Tuning a minibinder against a thioredoxin-like fold

The starting design is a 64-residue minibinder that rests two strands and two helices against its target, a thioredoxin-like fold domain-containing protein from unclassified Nitrospirota. All structures and binding outcomes here are computed predictions, untested by experiment.

Target sequence: MVDFVNANFIPLKFDSARDQKRFNEFNAQWTPTIIIYDQNQKEHHRTTGYLSPETFLSEMRLGLAKMEYDLKRYNEALQAYKQVIQAYPETAAAPEALYFSGVCNYMATHDPSHLKETFTALKEKYPRSDWTRKAEVWS

Starting design: QSSSALFVIVVPGGGHSIALVFRTDSSPEEALRLMRELFEEAGGFSDESRRRAEEQLRLLLELR

Backbone model:
């Protein structure tokens, strides 16, 4: 059994000989996959393919924030989402982070005004984002 | 303590895929050394795949 127990590093090697055709077609265009798990080995985020350094870092921090959110750690998730917004405002991760920061504020306080404030901020900063359209119900 | 995430980087190759599982507080030098050893043991990885995987690993280890 492969364990992600408290070891700092677990090297794994997978034999893909049985699916070599699909693997060869796949490998011509494919780059590393990064997966984020919590302590109970539940997956929260994954990326596949090469991303520029800024986009990659924004996605990784977004994935860490999503982990805290999925674990219902709303104050921790809020702070992590804020870091994404502050450090990577020009990436696709930023409007998503802003959306979920509003959800985290609402979940932590039970004050629905956080949702309306979040829509206002999304409309102002990211008017064409799908996350702004999703947030219209909070207007 | 809020950084209890596990990262898995999976790199497909010719006959094998390799993966490294690590935490955000892992040693960068040791992680890179181990990844290079996995690439050498498995074989069948292009220089480009190795370079991209090492770049992403370095970036992840700087997230702390």
């Amino acid at each position: 059994m492969v364990d992600f127990v408290n070891a700092n590093f677990i090297p794994l090697k997978f034999d893909s000989a049985r699916d070599q055709k699909r693997f060869n077609e796949f490998n011509a265009q494919w780059t590393p996959t990064i997966i984020i798990y919590d302590q109970n080995q539940k997956e929260h985020h994954r990326t596949t393919g090469y991303l520029s350094p800024e986009t990659f870092l924004s996605e990784m921090r977004l994935g860490l924030a999503k982990m805290e959110y999925d674990l219902k750690r709303y104050n921790e998730a809020l702070q992590a989402y804020k870091q994404v917004i502050q450090a990577y405002p020009e990436t696709a991760a930023a409007p998503e982070a802003l959306y979920f920061s509003g959800v985290c504020n609402y979940m932590a306080t039970h004050d629905p005004s956080h949702l309306k404030e979040t829509f206002t901020a999304l409309k102002e900063k990211y008017p064409r984002s799908d996350w702004t359209r999703k947030a219209e119900v909070w207007s | 303590q809020s950084s209890s995430a596990l990262f898995v980087i999976v790199v497909p190759g010719g006959g094998h895929s390799i993966a490294l599982v690590f935490r955000t507080d892992s040693s960068p030098e040791e992680a890179l050394r181990l990844m290079r050893e996995l690439f050498e043991e498995a074989g069948g990885f292009s220089d480009e795949s190795r370079r991209r995987a090492e770049e992403q690993l370095r970036l992840l280890l700087e997230l702390r």

The binder's first strand pairs its backbone with target T33, I35 and Y37, and its second with target I10, L12 and F14. Its first helix covers target F9 and P11, while its second lies on a hydrophobic patch around target F56, L57 and M60. Each variant mutates the incumbent, the best binder so far, and is compared with it.

Our model estimates that L6E greatly diminishes binding. Binder L6, in the first strand, rests against target F4 and shares a backbone hydrogen bond with target Y37. The variant cannot be placed reliably, plausibly because a charged glutamate is a poor neighbor for that aromatic ring.

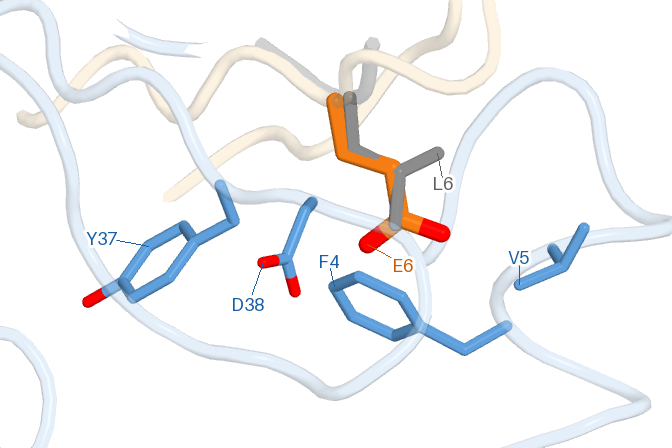
L6E beside target F4 and Y37, with the old side chain gray, the new one orange and target residues blue. Here and below, any dashes link polar atoms that lie close in one sampled model; the description keeps to bonds found in a majority of the models.

The modeled complex suggests that V10I loosens binding. Binder V10, further along the first strand, holds target T33 through a backbone hydrogen bond. Isoleucine adds only one carbon, yet no dependable binding arrangement emerges, and the contacts do not say why.

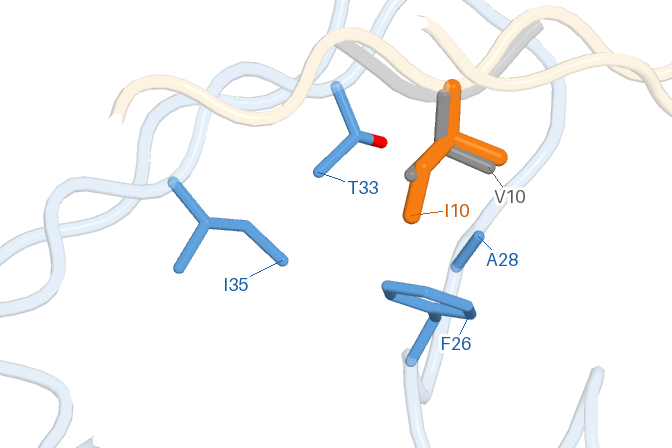
V10I near target F26, A28, T33 and I35.

Owing to A19V and V21R together, the complex is predicted to weaken. In the second strand, binder A19 touches target L12 and F14, and binder V21 touches target F4 and I10. The variant's position is uncertain. Either extra bulk or a charge among hydrophobic neighbors could disturb the strand pairing.

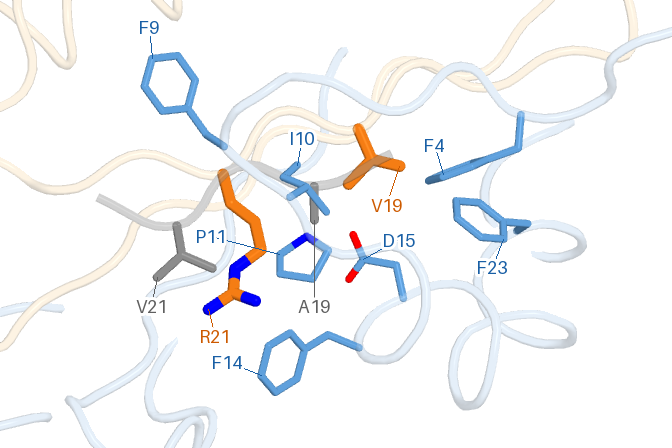
A19V and V21R near target F4, I10 and F14.

The variant with S4E and S49Q is expected to bind on par with the incumbent. Binder loop residue 4 keeps its contact with target Q39 and gains a salt bridge to target R73. Binder residue 49, in the second helix, goes from no lasting contact to grazing target W30. Salt bridges near water often add little, which may apply here. Neither mutation is kept.

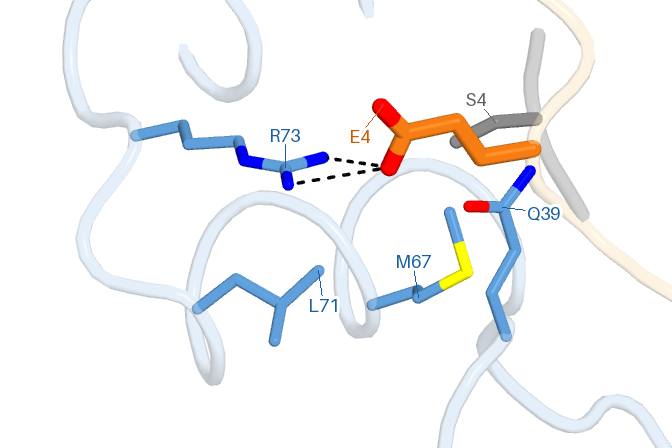
S4E near target Q39 and R73.

In this model, S26W appears to leave the binder far worse at binding. The binder's small loop serine hydrogen-bonds to the backbone of target N8 and lies against target F9. Tryptophan removes the hydroxyl and probably crowds this corner, and no trustworthy placement is found.

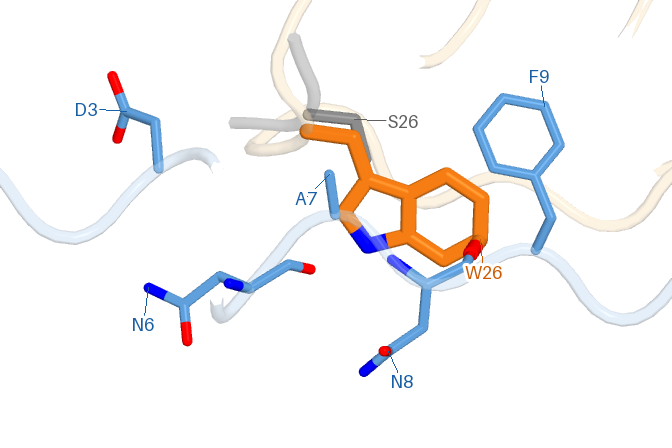
S26W beside target N8 and F9.

Our model estimates that V10I with S49Q leaves binding about unchanged. Binder I10 preserves the backbone bond to target T33, and binder Q49 settles against target W30. Elsewhere, binder H16 leaves target F14 and binder L63 loses its hydrogen bond to target R61. Gains and losses may cancel, and the starting design remains the incumbent.

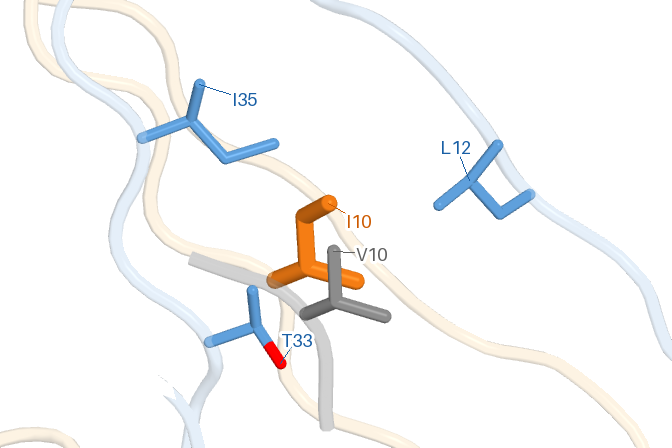
V10I near target L12, T33 and I35.

The modeled complex suggests that V10I with P12K tightens binding greatly. Binder I10 keeps its backbone bond and now nestles among target F23, F26, A28, T33 and I35. Binder residue 12 retains target F23 but trades W30 for T31, to which its backbone hydrogen-bonds. Proline restricts the backbone and lacks an amide hydrogen, so replacing it may let the strand seat the isoleucine that was unfavorable alone. P12K is not tested by itself, and both mutations pass into the new incumbent.

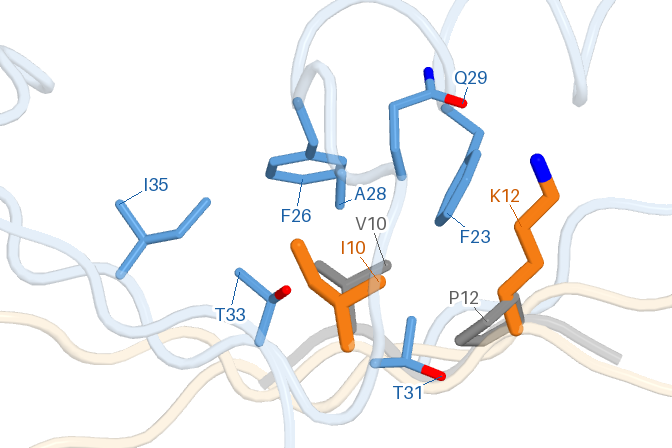
V10I and P12K among target F23, F26, T31, T33 and I35.

Owing to V11F, the complex is predicted to weaken. Binder V11, in the first strand, only brushes target T31, whereas phenylalanine leans on target P32. Binder S4 gains contact with target Q39, but binder V21 loses target I10, so the ring may fit at the second strand's expense.

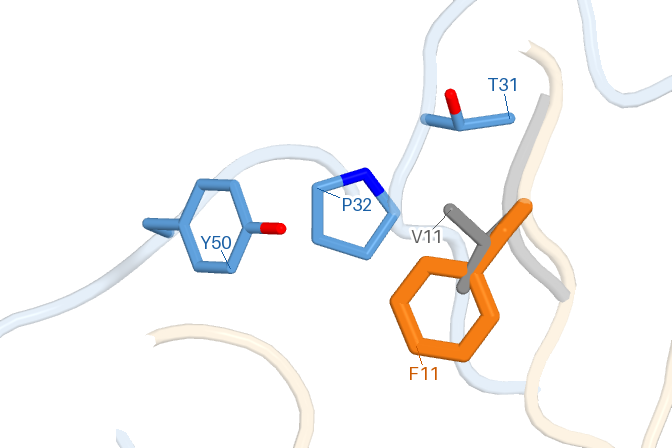
V11F near target T31, P32 and Y50.

The L6I variant is expected to bind more strongly than the incumbent. Binder I6 preserves the contact with target F4 and the backbone bond to target Y37, and also reaches target Q39. Unlike glutamate it stays hydrophobic, and its branching near the backbone suits a strand, which may explain the gain. L6I is carried forward.

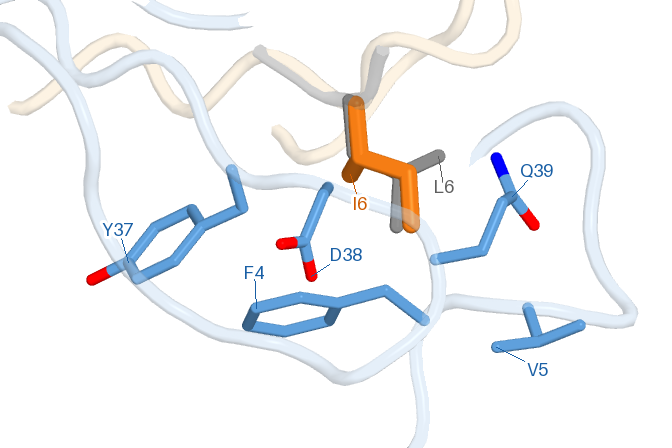
L6I beside target F4, Y37 and Q39.

In this model, I6M with L60E appears to make binding far worse. Binder I6 had touched target F4 and Q39, and binder L60, in the second helix, target F56 and M60. The variant has no reliable placement. A charge on that hydrophobic patch is a likely cause, though the flexible methionine may contribute.

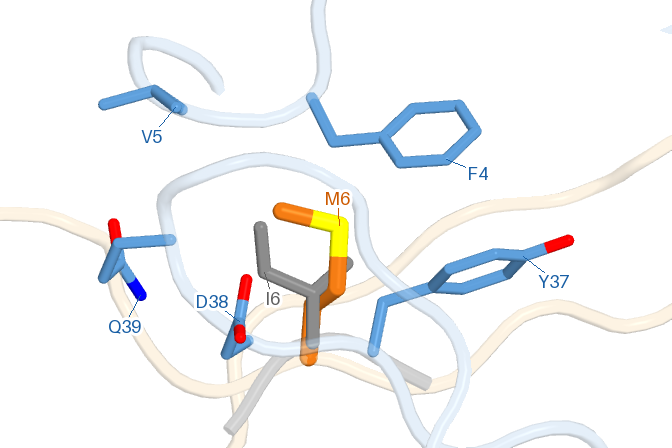
I6M near target F4, Y37 and Q39, with the variant laid onto the earlier design's pose.

Our model estimates that Q56L sharply diminishes binding. Binder Q56, in the second helix, lies against target Y50 and F56. Leucine might seem a natural partner for those rings, yet the model can no longer position the binder with confidence. The contacts leave this unexplained.

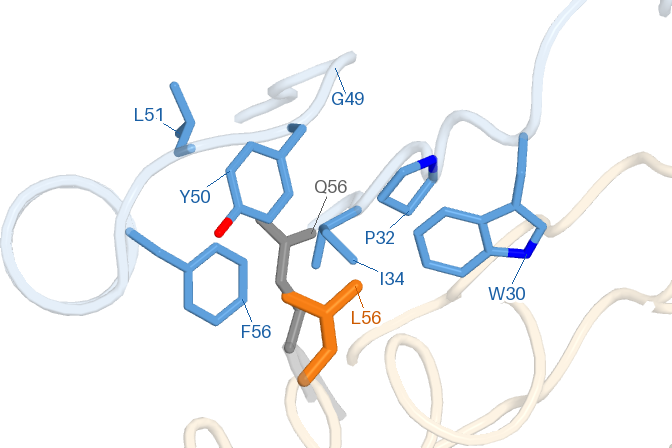
Q56L near target P32, Y50 and F56.

The modeled complex suggests that V11F with A19E greatly loosens binding. Binder F11 reaches target W30 and P32, while binder residue 19 exchanges its packing and backbone bond with target L12 for a salt bridge to target K13. The binder shifts and picks up other contacts, but its V8 loses target F26 and its I10 loses target F23 and F26. The additions apparently cannot replace that packing and strand pairing.

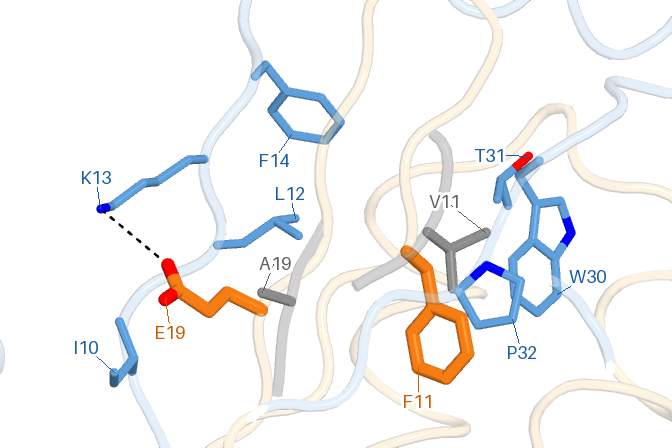
A19E and V11F with target L12, K13, W30 and P32.

Owing to L60I, the complex is predicted to strengthen. Binder residue 60 still touches target F56 and M60 and now meets target I34 too, although binder Q56 loses target Y50. Leucine and isoleucine are the same size, so the benefit probably comes from a better-matched shape. This variant becomes the incumbent.

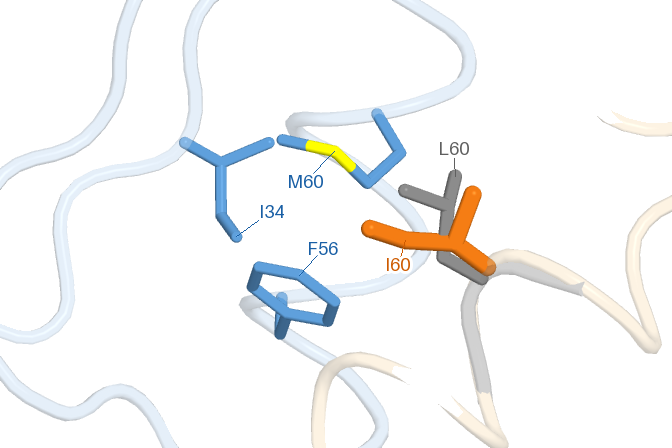
L60I against target I34, F56 and M60.

The variant with S4D and Q56L is expected to bind far more weakly than the incumbent. Binder D4 keeps target Q39 and forms a salt bridge with target R73, but sits near the like charge of target E68. Binder L56 touches target P32 and F56 as glutamine did, while binder I10 loses its packing against target T33. The earlier Q56L result casts suspicion on leucine, though repulsion may add to the cost.

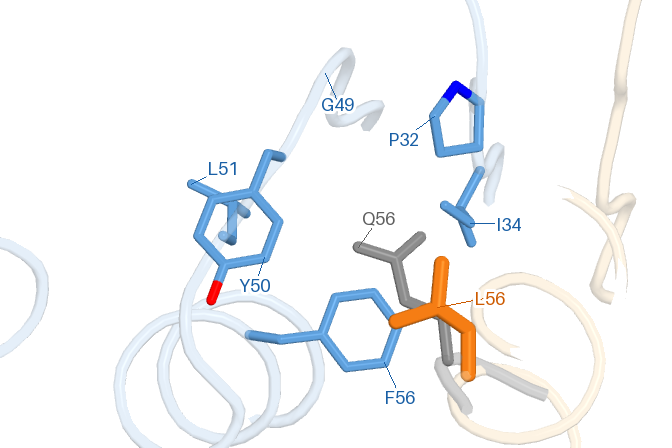
Q56L beside target P32, I34 and F56.

In this model, S49Q appears to leave the binder no better or worse at binding. Neither serine nor glutamine makes a lasting target contact here, which fits a neutral result. The mutation is not kept.

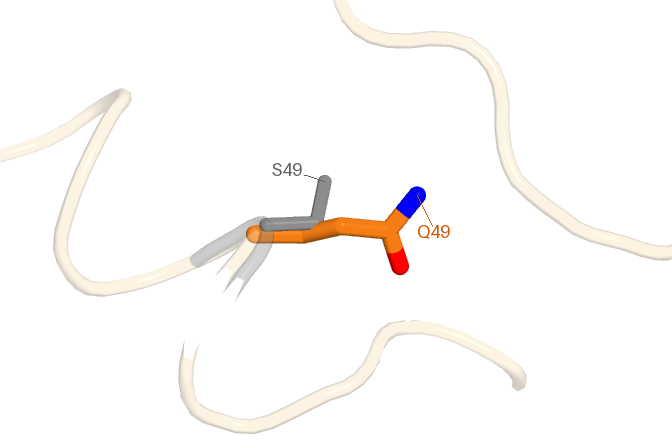
S49Q, with no target residue close enough to draw.

Our model estimates that Q56L alone, on the present incumbent, greatly diminishes binding. Contacts with target P32 and F56 persist, but binder E55 loses its hydrogen bond and packing with target Y50, and binder I10 stops pressing on target T33. The penalty therefore does not require S4D. Glutamine may help keep the surrounding interface aligned.

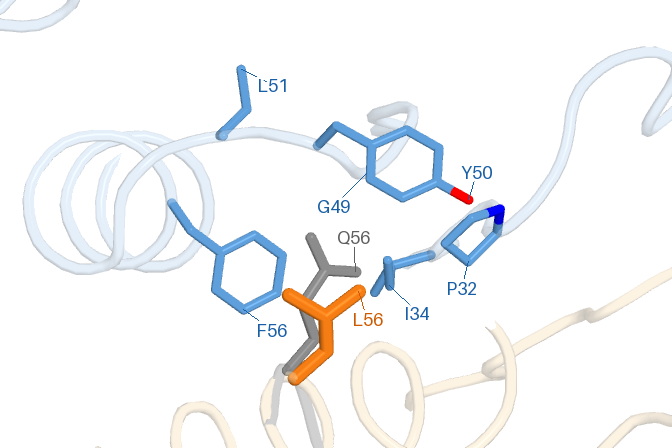
Q56L with target P32, Y50 and F56.

The modeled complex suggests that E55R loosens binding. Binder E55, in the second helix, lies against target Y50 and hydrogen-bonds to it, whereas arginine only skims target Y50 and P53. Binder Q56 regains the tyrosine, apparently without compensating. A carboxylate can accept a hydrogen bond from a tyrosine hydroxyl, a role arginine's side chain cannot fill.

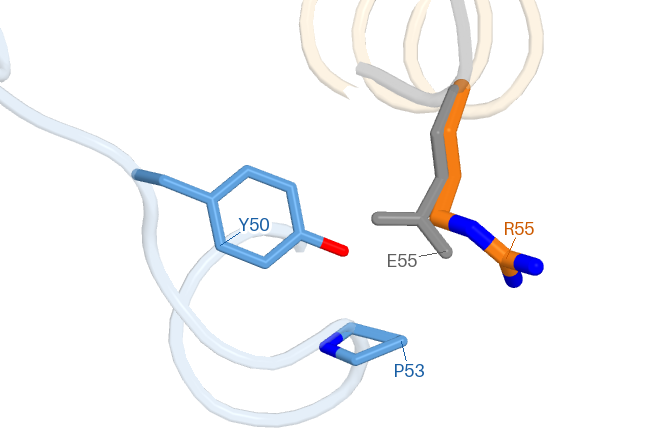
E55R near target Y50 and P53.

Owing to I60M, the complex is predicted to weaken. The binder's methionine touches target I34, F56 and M60 just as isoleucine does, and binder R23 gains a hydrogen bond to the backbone of target V5. These contacts do not explain the decline, though a flexible side chain may cost more to hold still.

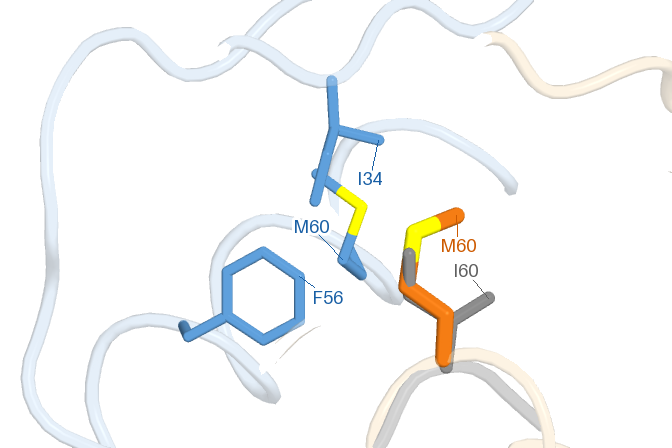
I60M against target I34, F56 and M60.

The best design overall carries L6I, V10I, P12K and L60I. It has a confidently modeled interface and is predicted to bind far better than the start.

Final design: QSSSAIFVIIVKGGGHSIALVFRTDSSPEEALRLMRELFEEAGGFSDESRRRAEEQLRLILELR

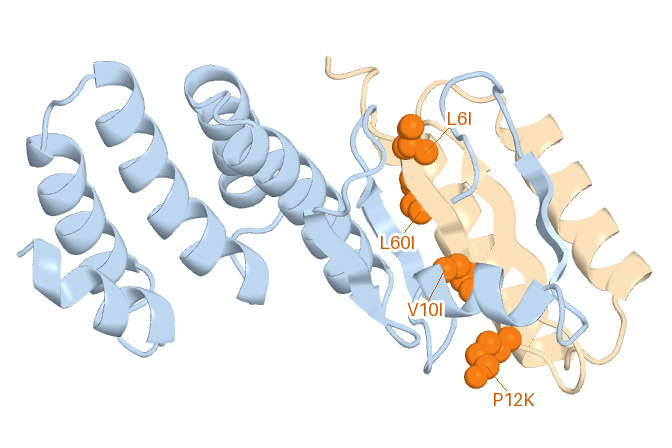
The whole final complex, with the target pale blue, the binder pale orange and side chains that differ from the start as orange spheres.

Against this target, the predictions favor a binder that pairs backbones along both strands and supports them with closely fitted hydrophobic side chains. In the first strand, they prefer isoleucine at binder position 6, against target F4, and at position 10, against target F23 and F26. The latter helps only alongside lysine in place of proline at position 12. In the second strand, they favor retaining the compact, nonpolar binder A19 and V21, with the small S26 in the following loop beside target F9.

On the second helix, the predictions prefer isoleucine to leucine or methionine at binder position 60, facing target I34, F56 and M60. Polar residues matter too: binder E55 supplies a hydrogen bond to target Y50, and binder Q56 fares much better than leucine in every background tried.

The predictions argue against glutamate at binder position 6, bulky aromatics at 11 and 26, and arginine at 55. Charges at binder positions 19, 21 and 60 also look risky, although each is tried only alongside another mutation. The changes tried at binder positions 4 and 49 yield no better design, and new contacts seem a poor trade when they cost established strand pairing or hydrophobic packing.